# Nanobody substitutions against a PepSY domain-containing protein

The starting design is a 119-residue nanobody for which modelling finds no reliable placement on its target, a PepSY domain-containing protein from Methyloceanibacter. All structures and binding outcomes here are computed, and none is measured.

Target: MRILITAFALMFAMTTASFATDEALTEEQVEGVQTAIKAMGCTVEDTDIEMEKSGYEAEDVVCEDDVQYDVYLDKDFKVTNKVKED

Starting design: QVQLQESGGGLVQAGGSLRLSCAASGITISGNQLAWYRQTPGKQRERIAIILVDGKTLYVDSVKGRFTISRDDAKNTMYLQMNSLIPEDTAVYYCNLVRIANFEEDDFWGRGTQVTVSS

Modelled complex:
């Protein structure tokens, strides 16, 4: 029955797509990033922290000069790069 | 000159305990991020325990419930209490201090101390 073959293929395709989303940050990961950003004399919203392949990115980080930065951290919460936003 | 000095390593039987110390000089540990790493030959150095700047402690799963990181600011020393040791804990253990201040970050390491767990 041709209908059974197409239904099986559709179910197979659905299962391969359902787990591709990266996980939300844990509270410990957010706290690790937040404490590093605060130690820099800056602030960032929890929702502006994203998981990256090799660590974290904190977007729209605001520092005492009122300049915004994108701040990158490794998995050990060490800052690896800071990029001034235009 | 900043120096971190580990001590307390050695040979211990499986199931035993060790307490590692990391004495800092030339910098205060207060207000800084502190961590213990370990490394086996041929592998990358792994962070196993950390004290965040706000004082919260985090551990990797392989040591949770067995290892405890702590610090004594009056002695300028951090510690790793290692209980229920297994042969897989055999490694060189390094202490690490990260100072973050106003867009500057300084990363300091000890020389390491060997821990060997025999079965």
């Amino acid at each position: 029955m041709r209908i059974l073959i197409t239904a099986f293929a559709l179910m197979f395709a659905m299962t391969t797509a359902s787990f591709a989303t990266d996980e939300a940050l844990t509270e410990e990961q957010v706290e690790g990033v937040q404490t590093a950003i605060k130690a820099m004399g800056c602030t960032v919203e929890d929702t502006d922290i994203e998981m990256e392949k090799s660590g974290y990115e904190a977007e729209d980080v605001v520092c005492e000069d009122d300049v915004q930065y994108d701040v990158y951290l490794d998995k050990d919460f060490k800052v690896t790069n800071k990029v001034k936003e235009d | 000159q900043v120096q971190l000095q580990e001590s307390g390593g050695g040979l211990v039987q499986a199931g035993g305990s060790l307490r590692l110390s990391c004495a800092a000089s030339g910098i205060t540990i207060s207000g800084n991020q502190l961590a213990w790493y370990r490394q086996t030959p041929g592998k990358q150095r792994e962070r196993i325990a950390i004290i965040l700047v706000d004082g919260k402690t985090l551990y990797v799963d392989s040591v949770k419930g067995r290892f405890t990181i702590s610090r004594d600011d009056a002695k300028n020393t951090m510690y790793l209490q290692m209980n229920s040791l297994i042969p897989e804990d055999t490694a060189v253990y390094y202490c690490n201090l990260v100072r973050i201040a106003n867009f500057e970050e300084d990363d300091f390491w000890g020389r390491g101390t060997q821990v060997t767990v025999s079965s």

Numbering runs sequentially along each chain rather than following an antibody scheme. Target residues are labelled as such; all others belong to the binder. Each design is made from and compared with the reference, the best design so far.

## 1. Q33F

Q33F is predicted to be damaging. It replaces a polar CDR1 amide with an aromatic ring. Neither version settles on the target, so contacts cannot explain the difference.

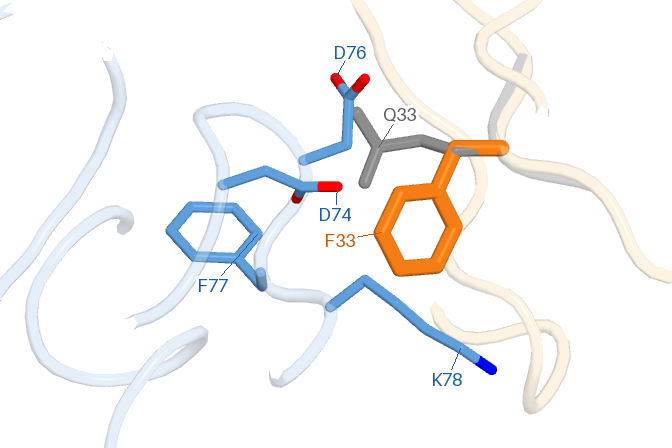
Q33F with target Asp74, Asp76, Phe77 and Lys78, the old side chain in gray, the new one in orange and target residues in blue. These views use one predicted model apiece and draw its polar contacts as dashes; some don't hold up in repeat predictions, and the text doesn't count them.

## 2. D107Y

D107Y, in CDR3, is also predicted to be damaging. Exchanging the acid for an aromatic side chain leaves the placement uncertain, with no dependable contacts to interpret. The starting design remains the reference.

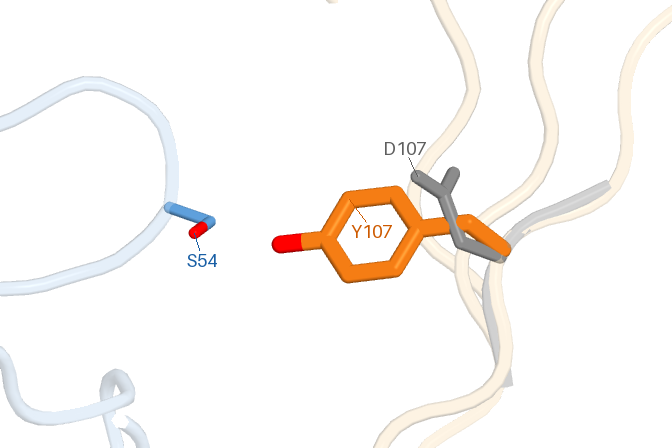
D107Y, shown with target Ser54.

## 3. D54N

D54N is predicted to be advantageous. The nanobody now takes a defined position, with Asn54 of CDR2 hydrogen bonding to target Glu31 and packing against target Thr35. The amide keeps the shape of aspartate but can donate a hydrogen bond to the neighbouring acid, which may help this otherwise poorly anchored binder. This design becomes the reference.

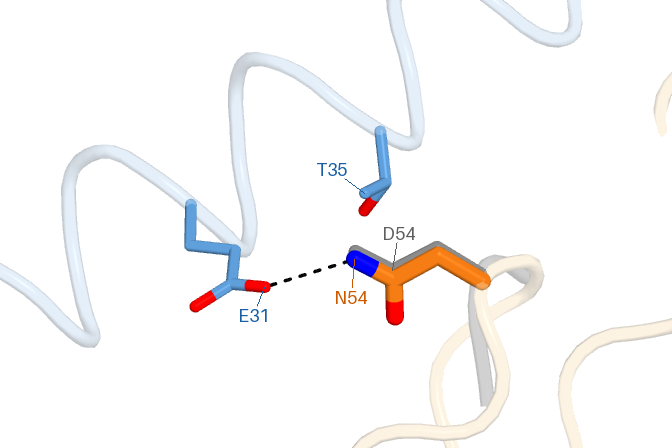
D54N with target Glu31 and Thr35.

## 4. N54S

The prediction for N54S is strongly damaging. Where Asn54 engages target Glu31 and Thr35, serine leaves the binder without a reliable placement. It may be too short to fill this site. Asn54 stays.

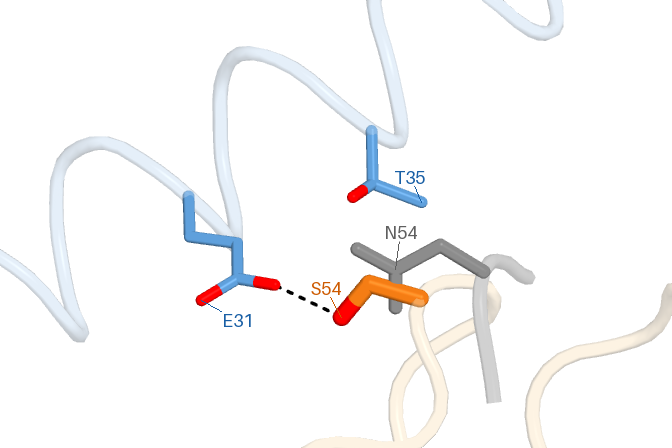
N54S with target Glu31 and Thr35.

## 5. N102R/E105Q

Together, N102R/E105Q are predicted to be strongly advantageous. In CDR3, Asn102 only grazes target Ala39 and Met40, whereas Arg102 packs and forms a salt bridge with target Glu64 and makes a backbone hydrogen bond to target Lys82. Gln105, like the glutamate before it, packs on target Lys78 and Val79 and hydrogen bonds to the latter's backbone. Val53 and Asn54 gain contacts with target Thr35, while Phe103 loses those with target Met40 and Cys42.

The new salt bridge and reduced negative charge could both suit this acidic target, but neither substitution is tested alone. Both enter the reference.

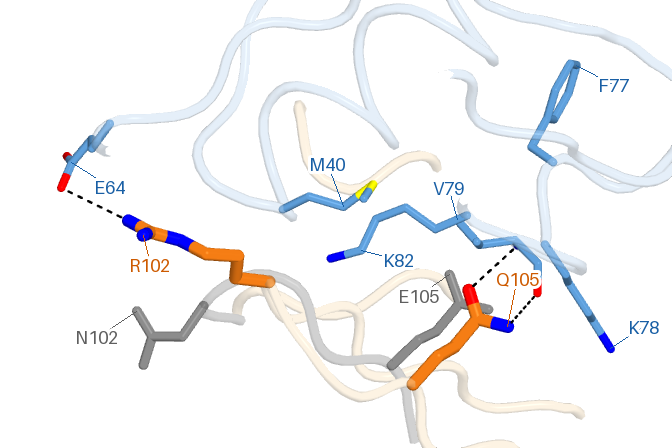
N102R/E105Q with target Met40, Glu64, Phe77, Lys78, Val79 and Lys82.

## 6. D107E

D107E is predicted to be tolerated, with essentially no change. Like aspartate, the longer acid packs against target Lys78 and forms a salt bridge with it, although Asn96 loses its hydrogen bond to that lysine. With no clear gain, the reference keeps Asp107.

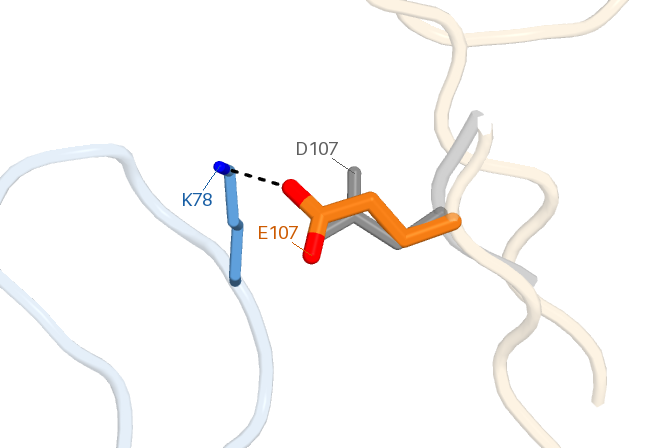
D107E with target Lys78.

## 7. I50R/A101R

I50R/A101R is predicted to be severely damaging. Ile50 of CDR2 lightly brushes target Asp76 and Phe77, as Ala101 of CDR3 does target Ala39 and Met40. With two arginines, the binder has no dependable position. One or both may be too bulky or too charged for these sites, and neither is kept.

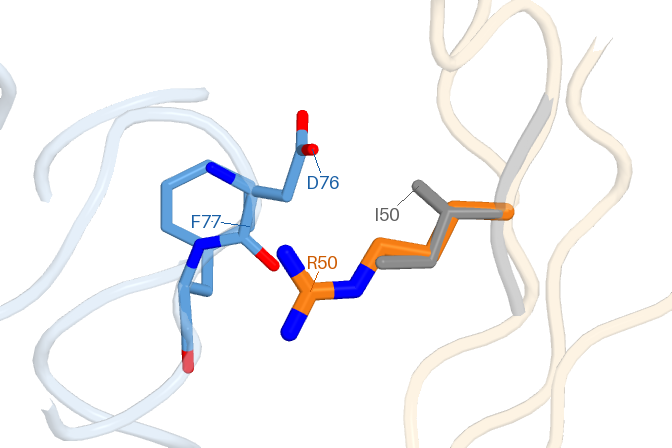
I50R with target Asp76 and Phe77.

## 8. D107N

Modelling predicts D107N to be damaging. Asparagine still packs against target Lys78, but a hydrogen bond replaces the salt bridge, suggesting that the charge matters. Elsewhere, Lys64 gains a salt bridge with target Glu28 and Asn54 loses its hydrogen bond to target Thr35. Asp107 stays.

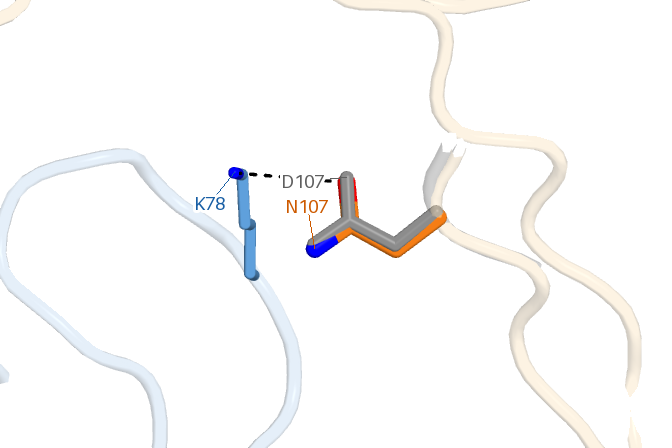
D107N with target Lys78.

## 9. A101T

A101T is predicted to be tolerated, performing about as well as the reference. Both residues make only marginal contact with target Ala39 and Met40. Val53 packing and the Asn54 hydrogen bond at target Thr35 disappear, as does the Arg102 backbone bond to target Lys82, without evident cost. Ala101 is retained.

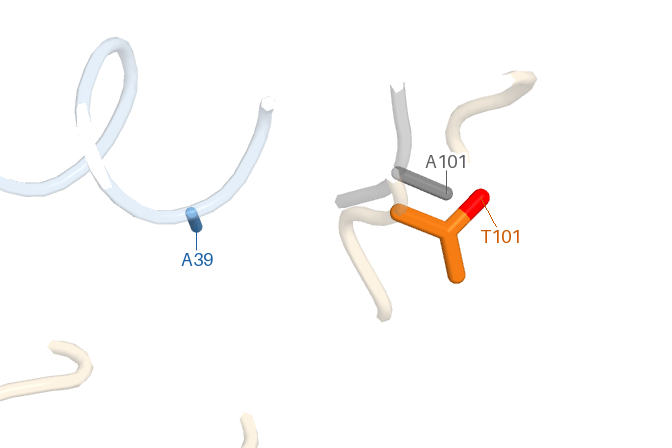
A101T with target Ala39.

## 10. L52R

L52R is predicted to be highly damaging. Leu52 of CDR2 packs against target Glu31, Gly32 and Phe77, whereas the arginine design finds no consistent placement. Despite the nearby acid, this site probably needs a compact hydrophobic side chain. Leu52 stays.

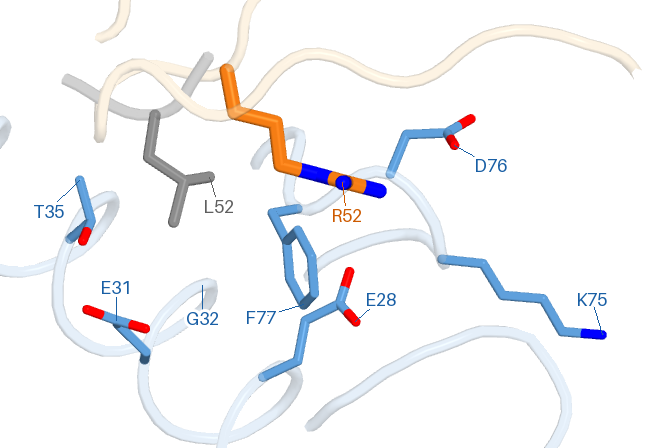
L52R with target Glu31, Gly32, Phe77 and surrounding residues.

## 11. L58V/I100L

The pair L58V/I100L is predicted to be strongly damaging. In CDR2, the shorter Val58 still touches target Glu28 but loses target Phe77. In CDR3, Leu100 keeps target Ala36 and Ala39 but loses target Met40. Val53 and Asn54 also lose contacts at target Thr35, and Asp107 stops packing on target Lys78. Poorer hydrophobic fit is a plausible cause, though the substitutions cannot be judged separately. Both are dropped.

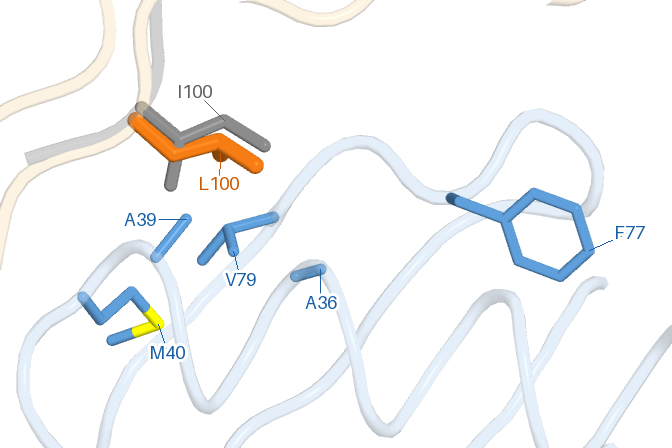
I100L with target Ala36, Ala39, Met40, Phe77 and Val79.

## 12. V53E/N96G

V53E/N96G is likewise predicted to be severely damaging. In the reference, Val53 of CDR2 packs on target Thr35 and Ala39, and Asn96 of CDR3 hydrogen bonds to target Lys78. The new design cannot be placed reliably. A charge against a largely nonpolar patch, the missing amide, or both could be responsible. Neither is carried forward.

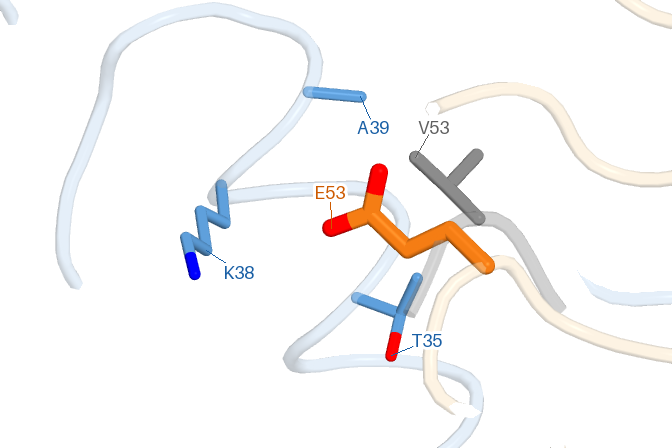
V53E with target Thr35, Lys38 and Ala39.

## 13. Q33K

For Q33K, the predicted effect is strongly damaging. Gln33 hydrogen bonds to the backbone of target Asp76, and with lysine the defined placement is lost. The site appears to call for the amide's geometry rather than a positive charge. Gln33 stays.

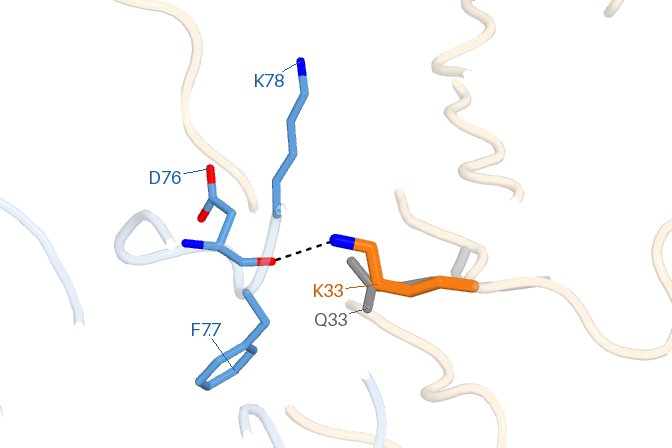
Q33K with target Asp76, Phe77 and Lys78.

## 14. I100F

I100F is predicted to be advantageous. Phenylalanine preserves the packing on target Ala36 and Ala39 and exchanges target Met40 for target Val79, so its larger ring may better span this hydrophobic patch. Arg102 gains a backbone-to-backbone hydrogen bond with target Met40, while Val53 packing and the Asn54 hydrogen bond at target Thr35 are lost. This design becomes the reference.

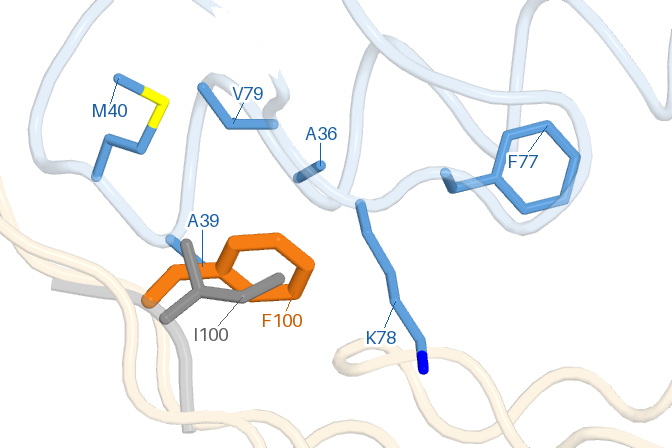
I100F with target Ala36, Ala39, Met40 and Val79.

## 15. D107L

D107L is predicted to be highly damaging. Leucine packs on target Lys78 but cannot form aspartate's salt bridge. The hydrogen bonds from Asn96 to target Lys78 and from Arg102 to target Met40 also disappear, although Phe103 gains packing on target Lys82. Asp107 stays, and the results at this position all fit a preference for an acid.

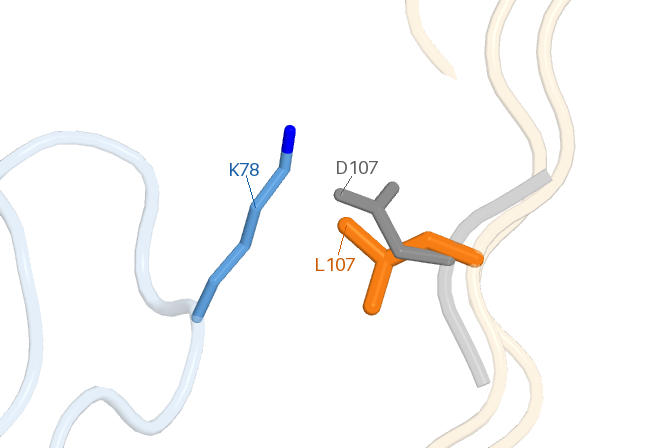
D107L with target Lys78.

## 16. N54D

The reversion N54D is predicted to be tolerated, leaving the design roughly level with the reference. Aspartate retains the packing on target Thr35, but a close approach of like charges replaces the hydrogen bond to target Glu31. These contacts do not explain the lack of a penalty; perhaps the remodelled CDR3 makes this position less decisive than in design 3. The reference keeps Asn54.

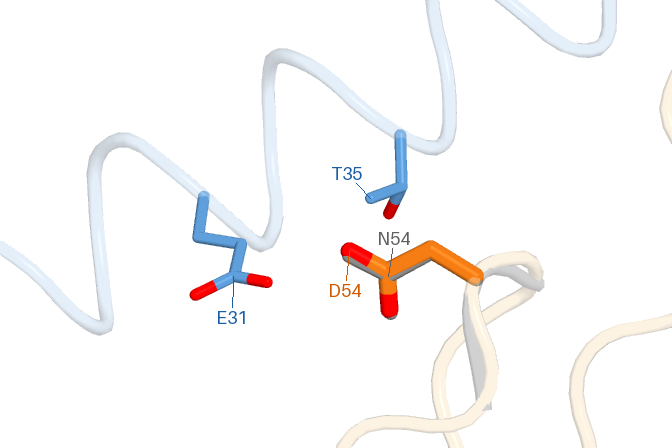
N54D with target Glu31 and Thr35.

## 17. Q33T

Q33T is predicted to be strongly damaging. Threonine makes no persistent contact, probably because it is too short to reach the backbone of target Asp76 as glutamine does. Val53 loses target Ala39 and Arg102 loses its backbone bonds to target Met40 and Lys82, while Phe103 gains contacts with target Cys63 and Lys82. Gln33 is retained.

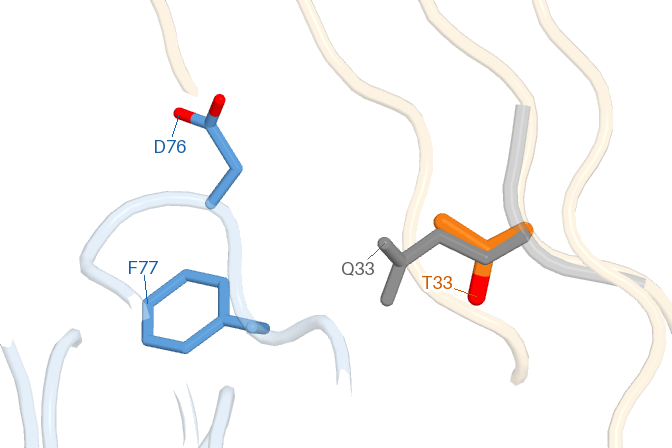
Q33T with target Asp76 and Phe77.

## The resulting design and the target's preferences

The best design overall is design 14, carrying D54N/I100F/N102R/E105Q. It is predicted to be far better than the starting design, and its interface is modelled with confidence.

Final design: QVQLQESGGGLVQAGGSLRLSCAASGITISGNQLAWYRQTPGKQRERIAIILVNGKTLYVDSVKGRFTISRDDAKNTMYLQMNSLIPEDTAVYYCNLVRFARFEQDDFWGRGTQVTVSS

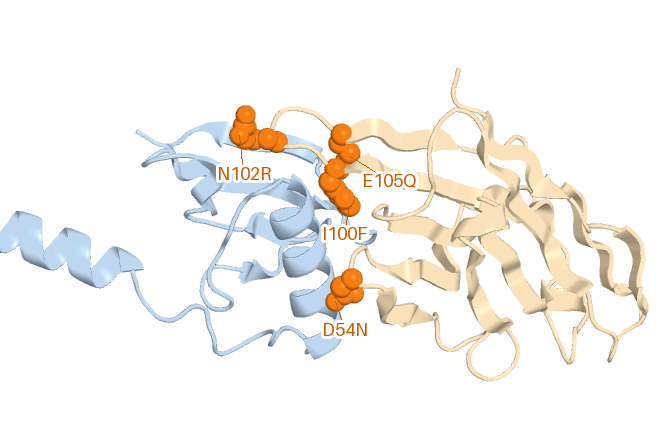
The whole final complex, with the target in pale blue, the binder in pale orange and side chains that differ from the start as orange spheres.

The predictions favor hydrophobic packing across the target's helical face and neighbouring loop. Leu52 and Leu58 meet target Phe77, Val53 meets target Ala39, and an aromatic ring at position 100 spans target Ala36, Ala39 and Val79.

Around this core, they favor well-matched polar groups: glutamine at 33 for the backbone of target Asp76, and aspartate or glutamate at 107 for target Lys78. Arg102, paired with target Glu64, and Gln105, at the backbone of target Val79, are favored in combination. Position 54 suits asparagine, with aspartate acceptable once CDR3 is improved. The model also has framework Tyr37 and Arg47 engaging target Asp76, and Lys56 pairing with target Glu31, though none of these is varied.

The predictions argue against replacing Gln33, removing the charge at 107, shortening 54 to serine or placing arginine at 52. The pairs I50R/A101R, L58V/I100L and V53E/N96G are also disfavored. Although the target is acidic, added positive charge is favored only in the design that gives it a specific partner.